The target is a two-component response regulator from an unclassified Synechococcus, possibly a single domain of that protein.

Target sequence: MLSCDSIQSTKAALMSANPILIVDDDPRIRSALQVELDELGISSCFFDNAFDLIDYASANPSAGIFVDLLLPQMNGIDCVKRLRLLGYKGCVFVCTSLCDGDIKKQALDAGATDYFVKSDLFNDLEKIVSSCFVSA

Starting minibinder sequence: SEAEIKAVFKVAKQIFMLLVEILDAGYATPAQEREARRLFRELDRRTNAVRREMSGSQINHLAKLLQLIRKAQ

The two are predicted to dock like this:
């Protein structure tokens, strides 16, 4: 299980600053998103599997969740279903490398707030993440 | 200008995502190879055009993205 990076340990004073949770099994994607979120000053926690993400989200507050579609063992759509069944009420976004209208419908039917292609997420990160904080 | 600086970062992000796509496939198509070379040339040109006006923070941010690109090559 990957834990939250550093903001909570270094700046515990911002107890109300809930992190954005991201699950993606590609360490290159996680590293790139970490760089961008750090530059935006946004607290974040990264996971490489859906089970660790769900465990964390069930026990801790969070500002929103980004879920990679293609994960080992439990895919992103099933992850969304599980989060909603457990009562997670925040924004949940499904992210994938592929643009597929059927997959988008499945993600939304599972309870996802929206669906993004990863290149769009990476390019528009600030805008997308701001919607999580504003729509609280 | 700030718009020209933003364009540098956009090109860097495009390169990174293209390299990840190539690595996931295990090969690059001829079209992807051409696009990668074009984007690397564009990155070099745009970076040189704004290097003197970038802040230290912006230079550090770009350096982190370039390192990610280098690791993906």
């Amino acid at each position: 299980m990957l834990s939250c990076d550093s903001i909570q340990s270094t700046k515990a004073a911002l107890m109300s600053a809930n992190p954005i949770l991201i699950v993606d099994d590609d360490p290159r994607i996680r590293s790139a998103l970490q760089v961008e979120l750090d530059e935006l000053g946004i607290s974040s926690c990264f996971f490489d599997n859906a089970f660790d993400l769900i465990d964390y989200a069930s026990a801790n507050p969070s500002a929103g969740i980004f879920v990679d579609l293609l994960l080992p063992q439990m895919n992103g759509i099933d992850c969304v279903k599980r989060l909603r069944l457990l009562g997670y009420k925040g924004c949940v976004f499904v992210c994938t490398s592929l643009c597929d209208g059927d997959i988008k419908k499945q993600a939304l039917d599972a309870g996802a707030t929206d669906y993004f292609v990863k290149s769009d997420l990476f390019n528009d990160l600030e805008k997308i993440v701001s919607s999580c904080f504003v729509s609280a | 200008s700030e718009a020209e600086i933003k364009a540098v970062f956009k090109v860097a992000k495009q390169i990174f995502m293209l390299l990840v796509e190539i690595l996931d496939a295990g090969y690059a198509t001829p079209a992807q190879e051409r696009e990668a070379r074009r984007l690397f040339r564009e990155l070099d040109r745009r970076t040189n055009a704004v290097r003197r006006e970038m802040s230290g923070s912006q230079i550090n941010h770009l350096a982190k993205l370039l390192q990610l690109i280098r690791k993906a090559q």

All structures and binding outcomes here are computed predictions, and none has been measured in an experiment.

## Mutant 1: H61R

Each mutant is compared with the working design, the best so far, which for now is the starting sequence. His61, on the binder's third helix, hydrogen-bonds to the target's Glu36 and rests against its Glu39. Should H61R be made, recognition of the target is predicted to deteriorate sharply.

The mutant has no reliable modelled placement on the target, so its contacts cannot be read. Arginine looks like a natural partner for glutamates, but the site may need histidine's compact shape more than a positive charge.

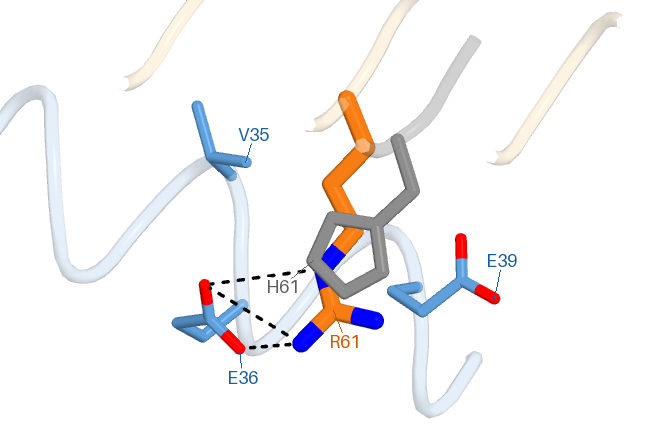
H61R near the target's Val35, Glu36 and Glu39, with the old side chain in gray, the new one in orange and target residues in blue. Throughout, dashed lines are the polar contacts of just the one model drawn; a bond that most other predictions lack is treated as absent in the text.

## Mutant 2: K13A

Lys13, on the binder's first helix, forms a salt bridge with the target's Glu36 and lies against its Phe122. On the matter of K13A, predicted binding suffers severely.

Again, no dependable complex emerges. Alanine removes both a charge and a long hydrocarbon stem, and this edit alone cannot tell us which loss matters.

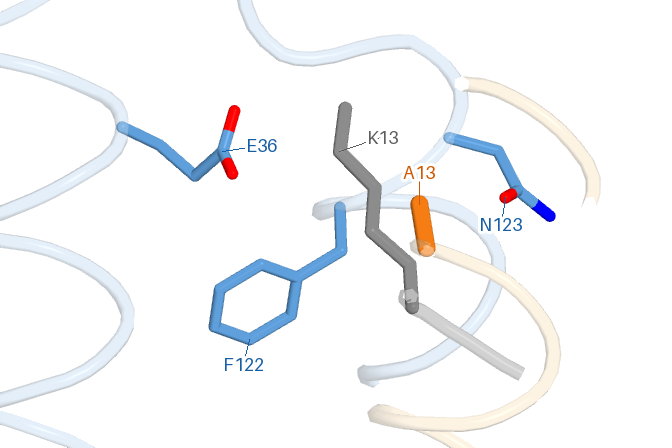
K13A with the target's Glu36, Phe122 and Asn123.

## Mutant 3: H61V

This edit puts valine in place of the binder histidine that contacts the target's Glu36 and Glu39. The mutant is predicted to bind far more loosely than the working design.

Its position on the target is uncertain. Valine's side chain cannot hydrogen-bond, and its branching close to the backbone suits helices poorly. Taken with H61R, this suggests that both the shape and the polarity of histidine count.

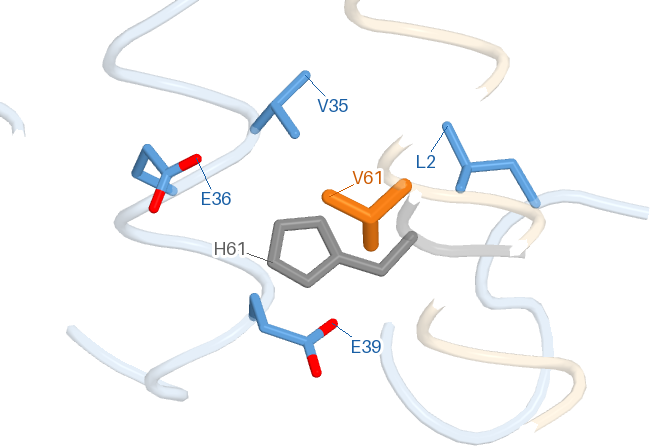
H61V with the target's Val35, Glu36 and Glu39.

## Mutant 4: L68M

Leu68, on the binder's third helix, sits against the target's Ser31, Ala32 and Val35. With L68M, recognition of the target is expected to deteriorate.

Met68 keeps Ala32 and Val35 but loses Ser31. These small side chains offer a mostly nonpolar surface, which branched leucine probably covers better than slender, flexible methionine.

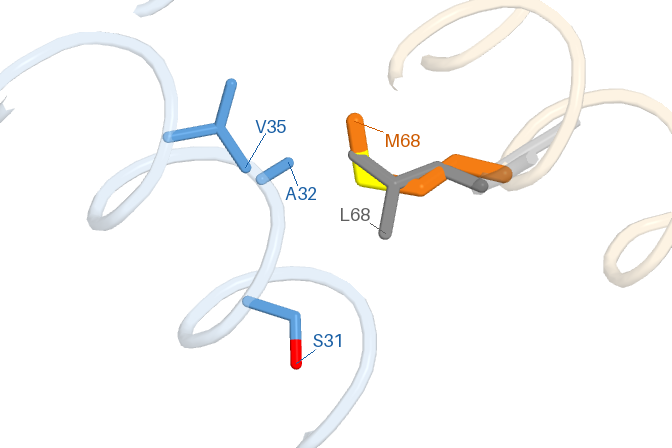
L68M with the target's Ser31, Ala32 and Val35.

## Mutant 5: L68R

The same binder leucine, facing the target's Ser31, Ala32 and Val35, now becomes arginine. As for L68R, modelled binding suffers greatly.

No trustworthy arrangement of the two proteins results. A plausible reason is that a long, charged side chain has to give up water in a patch with no acidic residue to compensate.

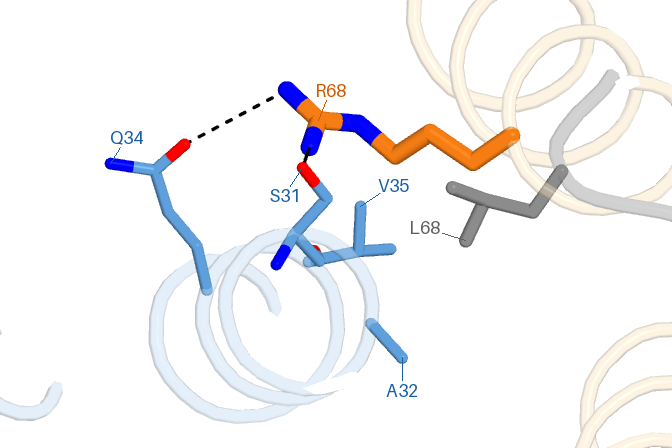
L68R with the target's Ser31, Ala32, Gln34 and Val35.

## Mutant 6: L68F

Here phenylalanine replaces the binder's Leu68 over the target's Ser31, Ala32 and Val35. The prediction is for a much looser binder than the working design.

This mutant also lacks a well-defined placement. Hydrophobicity is evidently not enough, and the rigid ring may be too large for a space that leucine fits.

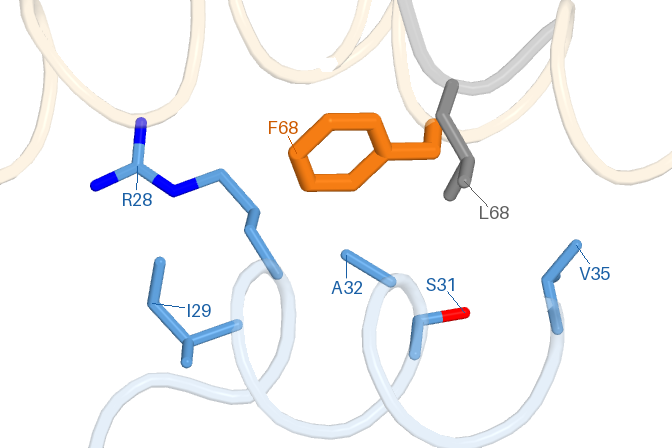
L68F with the target's Arg28, Ile29, Ser31, Ala32 and Val35.

## Mutant 7: F16Y

Phe16, on the binder's first helix, contacts the target's Arg28, Ala32 and Phe122. Should F16Y be made, predicted recognition continues about as before.

Tyr16 keeps those contacts and adds a hydrogen bond to the backbone of Arg28. Its hydroxyl may only be trading a bond with water for one with the target, leaving little net gain. The working design keeps Phe16.

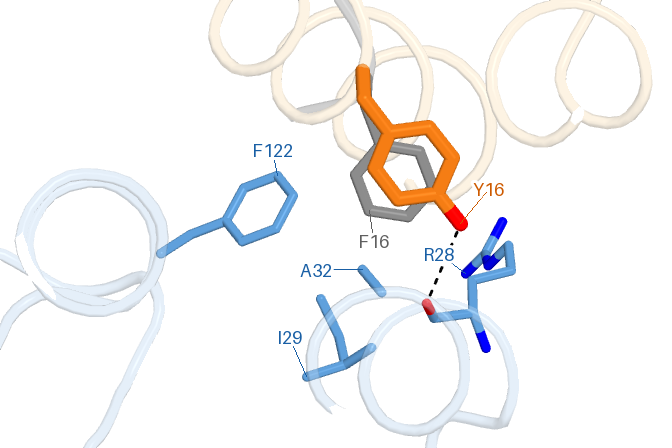
F16Y with the target's Arg28, Ile29, Ala32 and Phe122.

## Mutant 8: M17F

Met17, on the binder's first helix, nestles among the target's Ile29, Lys118, Ser119 and Phe122. Under M17F, computed binding suffers.

Phe17 reaches Lys118, Ser119 and Phe122 but no longer Ile29. With these binder neighbours around it, a stiff ring may adapt to the site less readily than methionine.

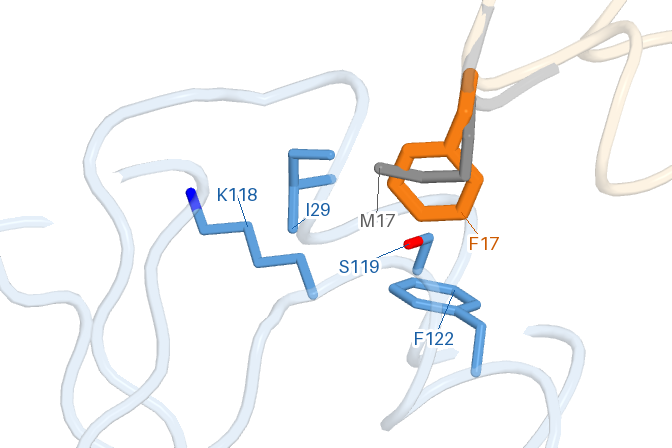
M17F with the target's Ile29, Lys118, Ser119 and Phe122.

## Mutant 9: L65I

Leu65, on the binder's third helix, only grazes the target's Val35 and Glu36. The L65I mutant is predicted to bind more tightly than the working design.

Ile65 makes only light contact with Glu36, so the contacts do not explain the gain. A small change in how the binder's helices sit together is one possibility. L65I joins the working design.

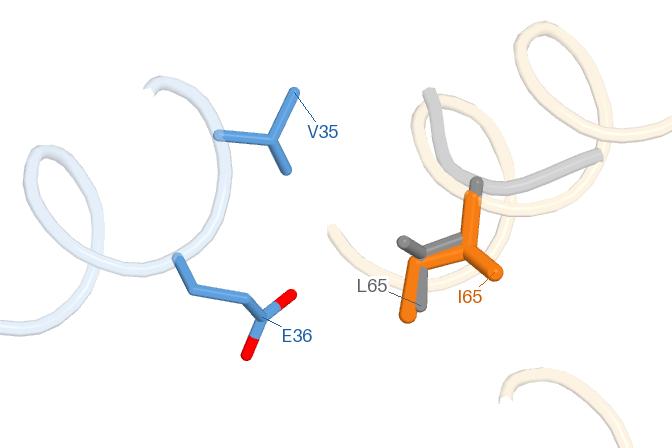
L65I with the target's Val35 and Glu36.

## Mutant 10: M17F

With Ile65 in place, the binder's Met17 touches the target's Ile29, Ser119 and Phe122. Should M17F be made now, recognition is predicted to deteriorate sharply.

Phe17 picks up Lys118 and keeps Ser119 and Phe122, but loses Ile29. The binder's Phe16 also loses the target's Phe122, so the new ring may be disturbing the packing next door.

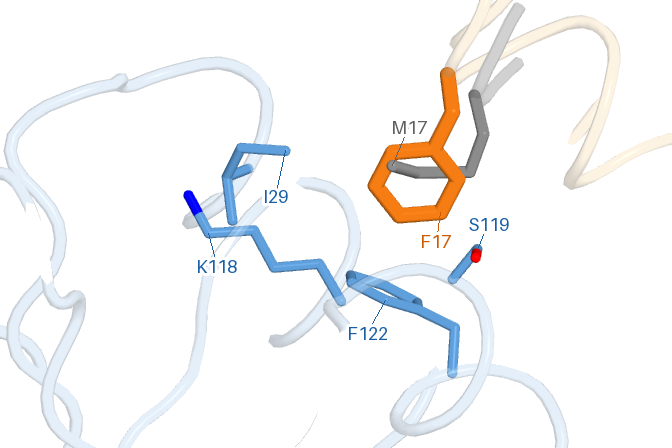
M17F in the Ile65 design, with the target's Ile29, Lys118, Ser119 and Phe122.

## Mutant 11: A72L

Ala72, near the end of the binder's third helix, has no consistent contact with the target. On the matter of A72L, predicted binding improves.

Leu72 reaches the target's Arg28, while the binder's Leu23 loses its contact with that residue. Arginine has a hydrocarbon stem beneath its charged tip, and leucine probably supplies nonpolar contact that alanine is too short to make. A72L is carried forward alongside L65I.

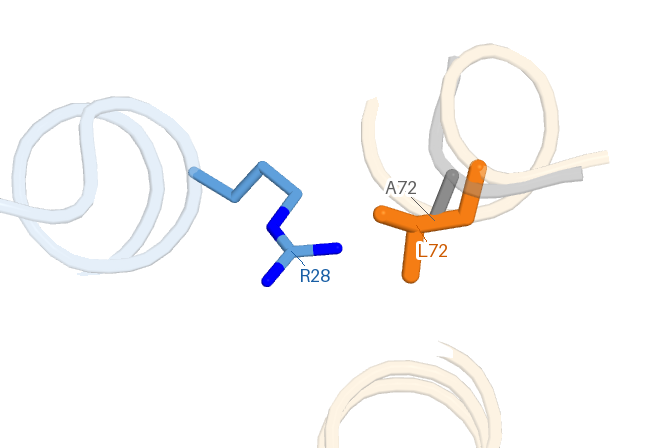
A72L with the target's Arg28.

## Mutant 12: M17F

In the updated working design, the binder's Met17 contacts the target's Ile29, Lys118, Ser119 and Phe122. The M17F mutant is expected to be the looser binder.

Phe17 keeps all these partners, so losing Ile29 cannot be the whole explanation for the earlier results. Nearby, the binder's Lys13 gains a hydrogen bond to the backbone of the target's Phe122 but loses its Asn123, and Phe16 again parts from Phe122. The cost may lie in how the neighbours accommodate the ring.

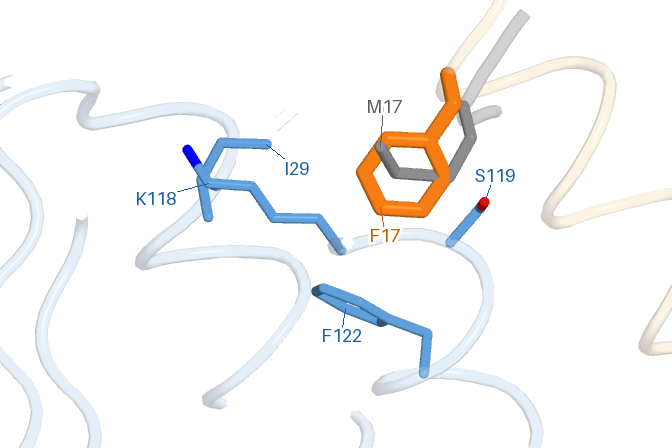
M17F in the Ile65 and Leu72 design, with the target's Ile29, Lys118, Ser119 and Phe122.

## Mutant 13: H61R

The binder's His61 still hydrogen-bonds to the target's Glu36 and leans on its Glu39. If H61R is made in this background, predicted recognition deteriorates drastically.

As before, the mutant cannot be placed with any certainty. The apparent need for histidine persists with Ile65 and Leu72 present.

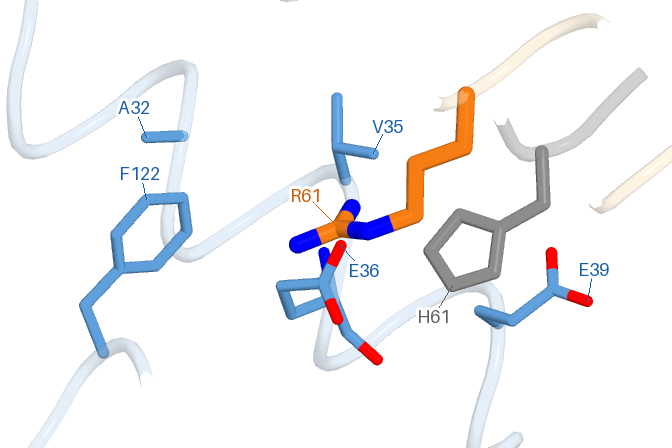
H61R laid onto the earlier design's pose, with the target's Ala32, Val35, Glu36, Glu39 and Phe122.

## Mutant 14: K13W+M17F+V20M

These edits fall on successive turns of the binder's first helix. Lys13 forms a salt bridge with the target's Glu36 and touches its Phe122 and Asn123. Met17 contacts the target's Ile29, Lys118, Ser119 and Phe122, while Val20 only brushes its Asp26, Arg28 and Ile29. With K13W+M17F+V20M, modelled binding improves.

Trp13 gives up the salt bridge and lies against Ala32, Glu36 and Phe122. Phe17 keeps methionine's partners, and Met20 makes fuller contact with Arg28 and Ile29.

Elsewhere, the binder's Lys10 reaches the target's Asn123, and Lys64 regains a salt bridge to Glu39 that the starting design had. The binder's Asp24 is no longer close to the like charge of the target's Asp26. Contacts lost are binder Phe16 with target Phe122, and binder Leu68 with target Val35.

Larger side chains probably cover this face of the target more fully, but no single edit can take the credit. M17F is unfavorable each time it comes alone, so it may fit better with new neighbours, or its cost may simply be outweighed. The result also suggests that Lys13's bulk matters more than its charge. All three edits enter the working design.

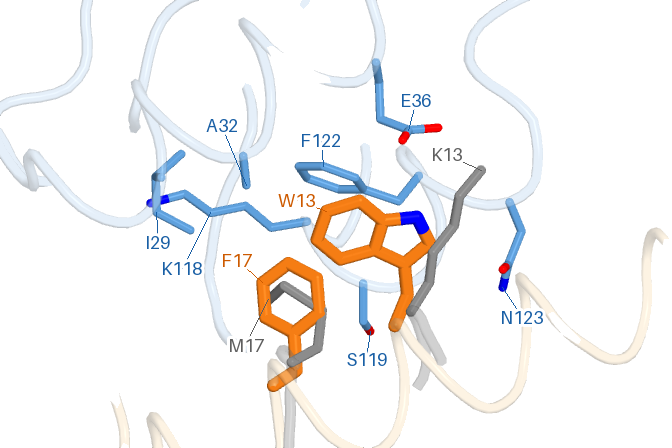
M17F and K13W with the target's Ile29, Ala32, Glu36, Lys118, Ser119, Phe122 and Asn123.

## Mutant 15: D24E

Asp24, on the binder's first helix, forms a salt bridge with the target's Arg28. The D24E mutant is predicted to bind more loosely than the working design.

Glu24 makes no lasting target contact. The binder's Phe16 also loses Arg28, and its Lys64 loses the bridge to the target's Glu39. The charge is unchanged, so the extra methylene probably puts it in the wrong place.

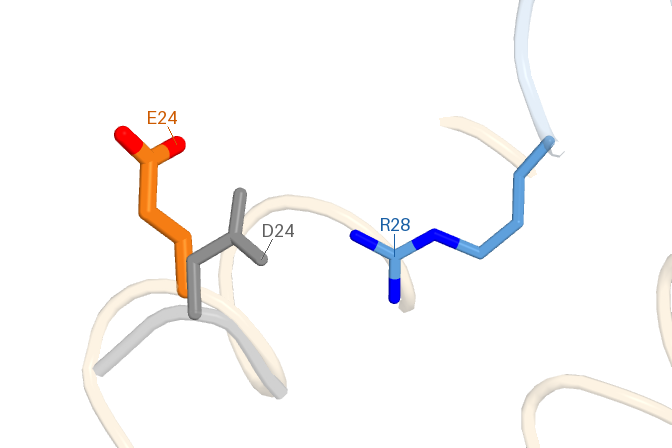
D24E with the target's Arg28.

## Mutant 16: L72M

The binder's Leu72 rests on the target's Arg28. Should L72M be made, recognition is expected to continue essentially unaltered.

Met72 keeps that contact. Unlike position 68, this site seems to accept either hydrophobic side chain, perhaps because arginine can flex to meet it. Leu72 stays.

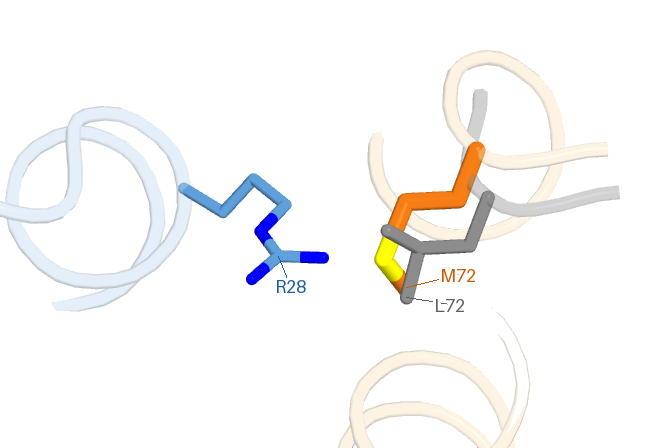
L72M with the target's Arg28.

## Mutant 17: L72P

Proline now replaces the binder leucine lying against the target's Arg28. As for L72P, predicted binding suffers.

Pro72 only skims Arg28. Like alanine, it probably lacks the reach, and having no backbone amide hydrogen, it may also loosen the end of the helix.

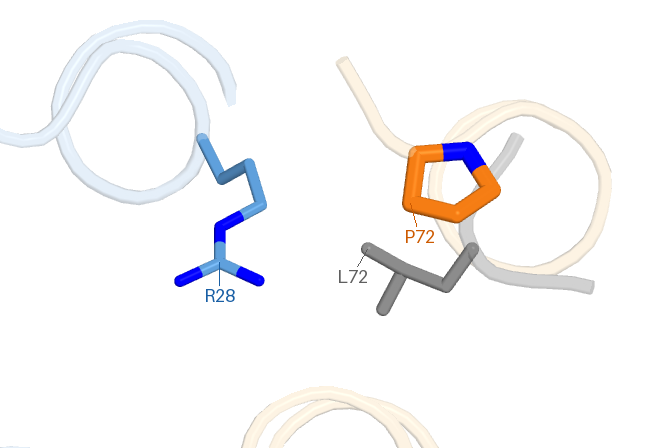
L72P with the target's Arg28.

## Mutant 18: K64L

Lys64, on the binder's third helix, lies against the target's Val35 and forms a salt bridge with its Glu39. The K64L mutant is computed to be on par with the working design.

Leu64 keeps Val35 and gives up the bridge. That charge pair may contribute little, or leucine's nonpolar contact may make up for it. Lys64 is retained.

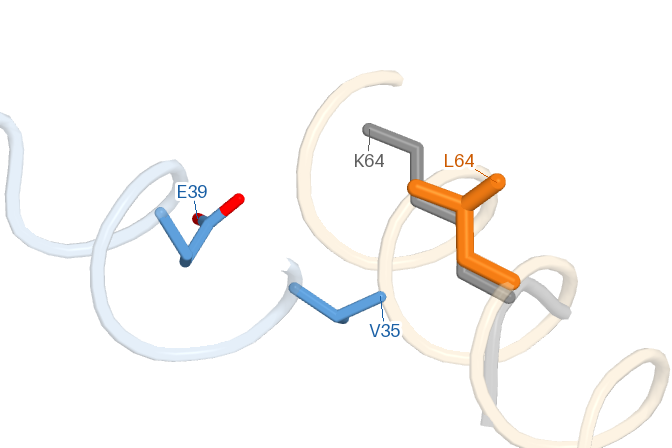
K64L with the target's Val35 and Glu39.

## Mutant 19: F16I

The binder's Phe16 now contacts the target's Arg28 and Ala32. Should F16I be made, recognition is predicted to deteriorate severely.

Ile16 has no stable contact with the target, and the binder's Leu68 loses the target's Ser31. Since tyrosine is tolerated here in the starting design, the position probably needs the reach and flat face of an aromatic ring.

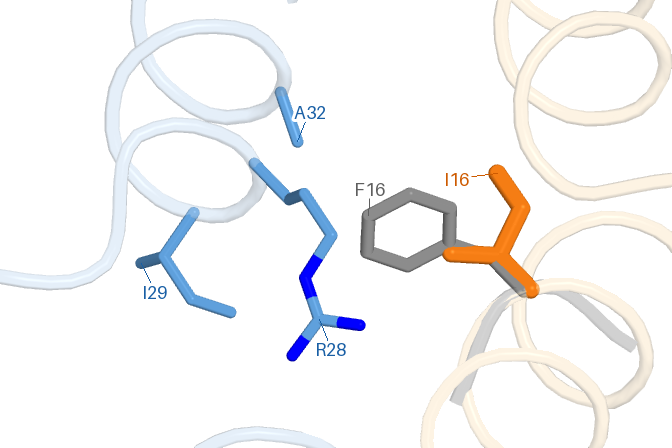
F16I with the target's Arg28, Ile29 and Ala32.

## What the target wants

The best design overall is mutant 14, which carries K13W+M17F+V20M+L65I+A72L. It has a confidently modelled interface and is predicted to bind far better than the starting design.

Final sequence: SEAEIKAVFKVAWQIFFLLMEILDAGYATPAQEREARRLFRELDRRTNAVRREMSGSQINHLAKILQLIRKLQ

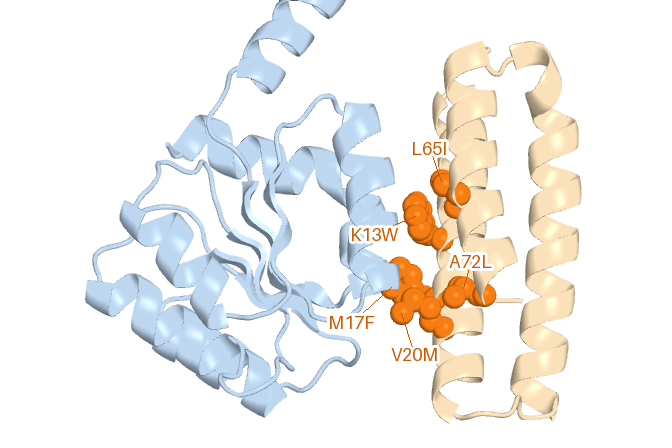
The whole final complex, with the target in pale blue, the binder in pale orange and side chains that differ from the start as orange spheres.

On the binder's first helix, the predictions favor large hydrophobic side chains facing the target's Arg28, Ile29, Ala32 and Phe122. Position 16 prefers an aromatic ring, either phenylalanine or tyrosine. Trp13, Phe17 and Met20 are supported as a set, with Phe17 also reaching the target's Lys118 and Ser119. At position 24, aspartate has a suitable length to pair with the target's Arg28.

On the third helix, they favor His61 against the target's Glu36 and Glu39, and Leu68 over its Ser31 and Ala32. Position 72 benefits from a hydrophobic side chain long enough to reach the target's Arg28, such as leucine or methionine. Position 64 accepts lysine or leucine beside the target's Val35, and isoleucine is preferred to leucine at 65 for reasons the contacts leave open.

The predictions argue against arginine or valine at 61, and against methionine, arginine or phenylalanine at 68. They also disfavor alanine at 13, isoleucine at 16, glutamate at 24, proline at 72, and phenylalanine at 17 introduced on its own. Across these mutants, the size and shape of a side chain are a better guide to predicted binding than opposite charge alone.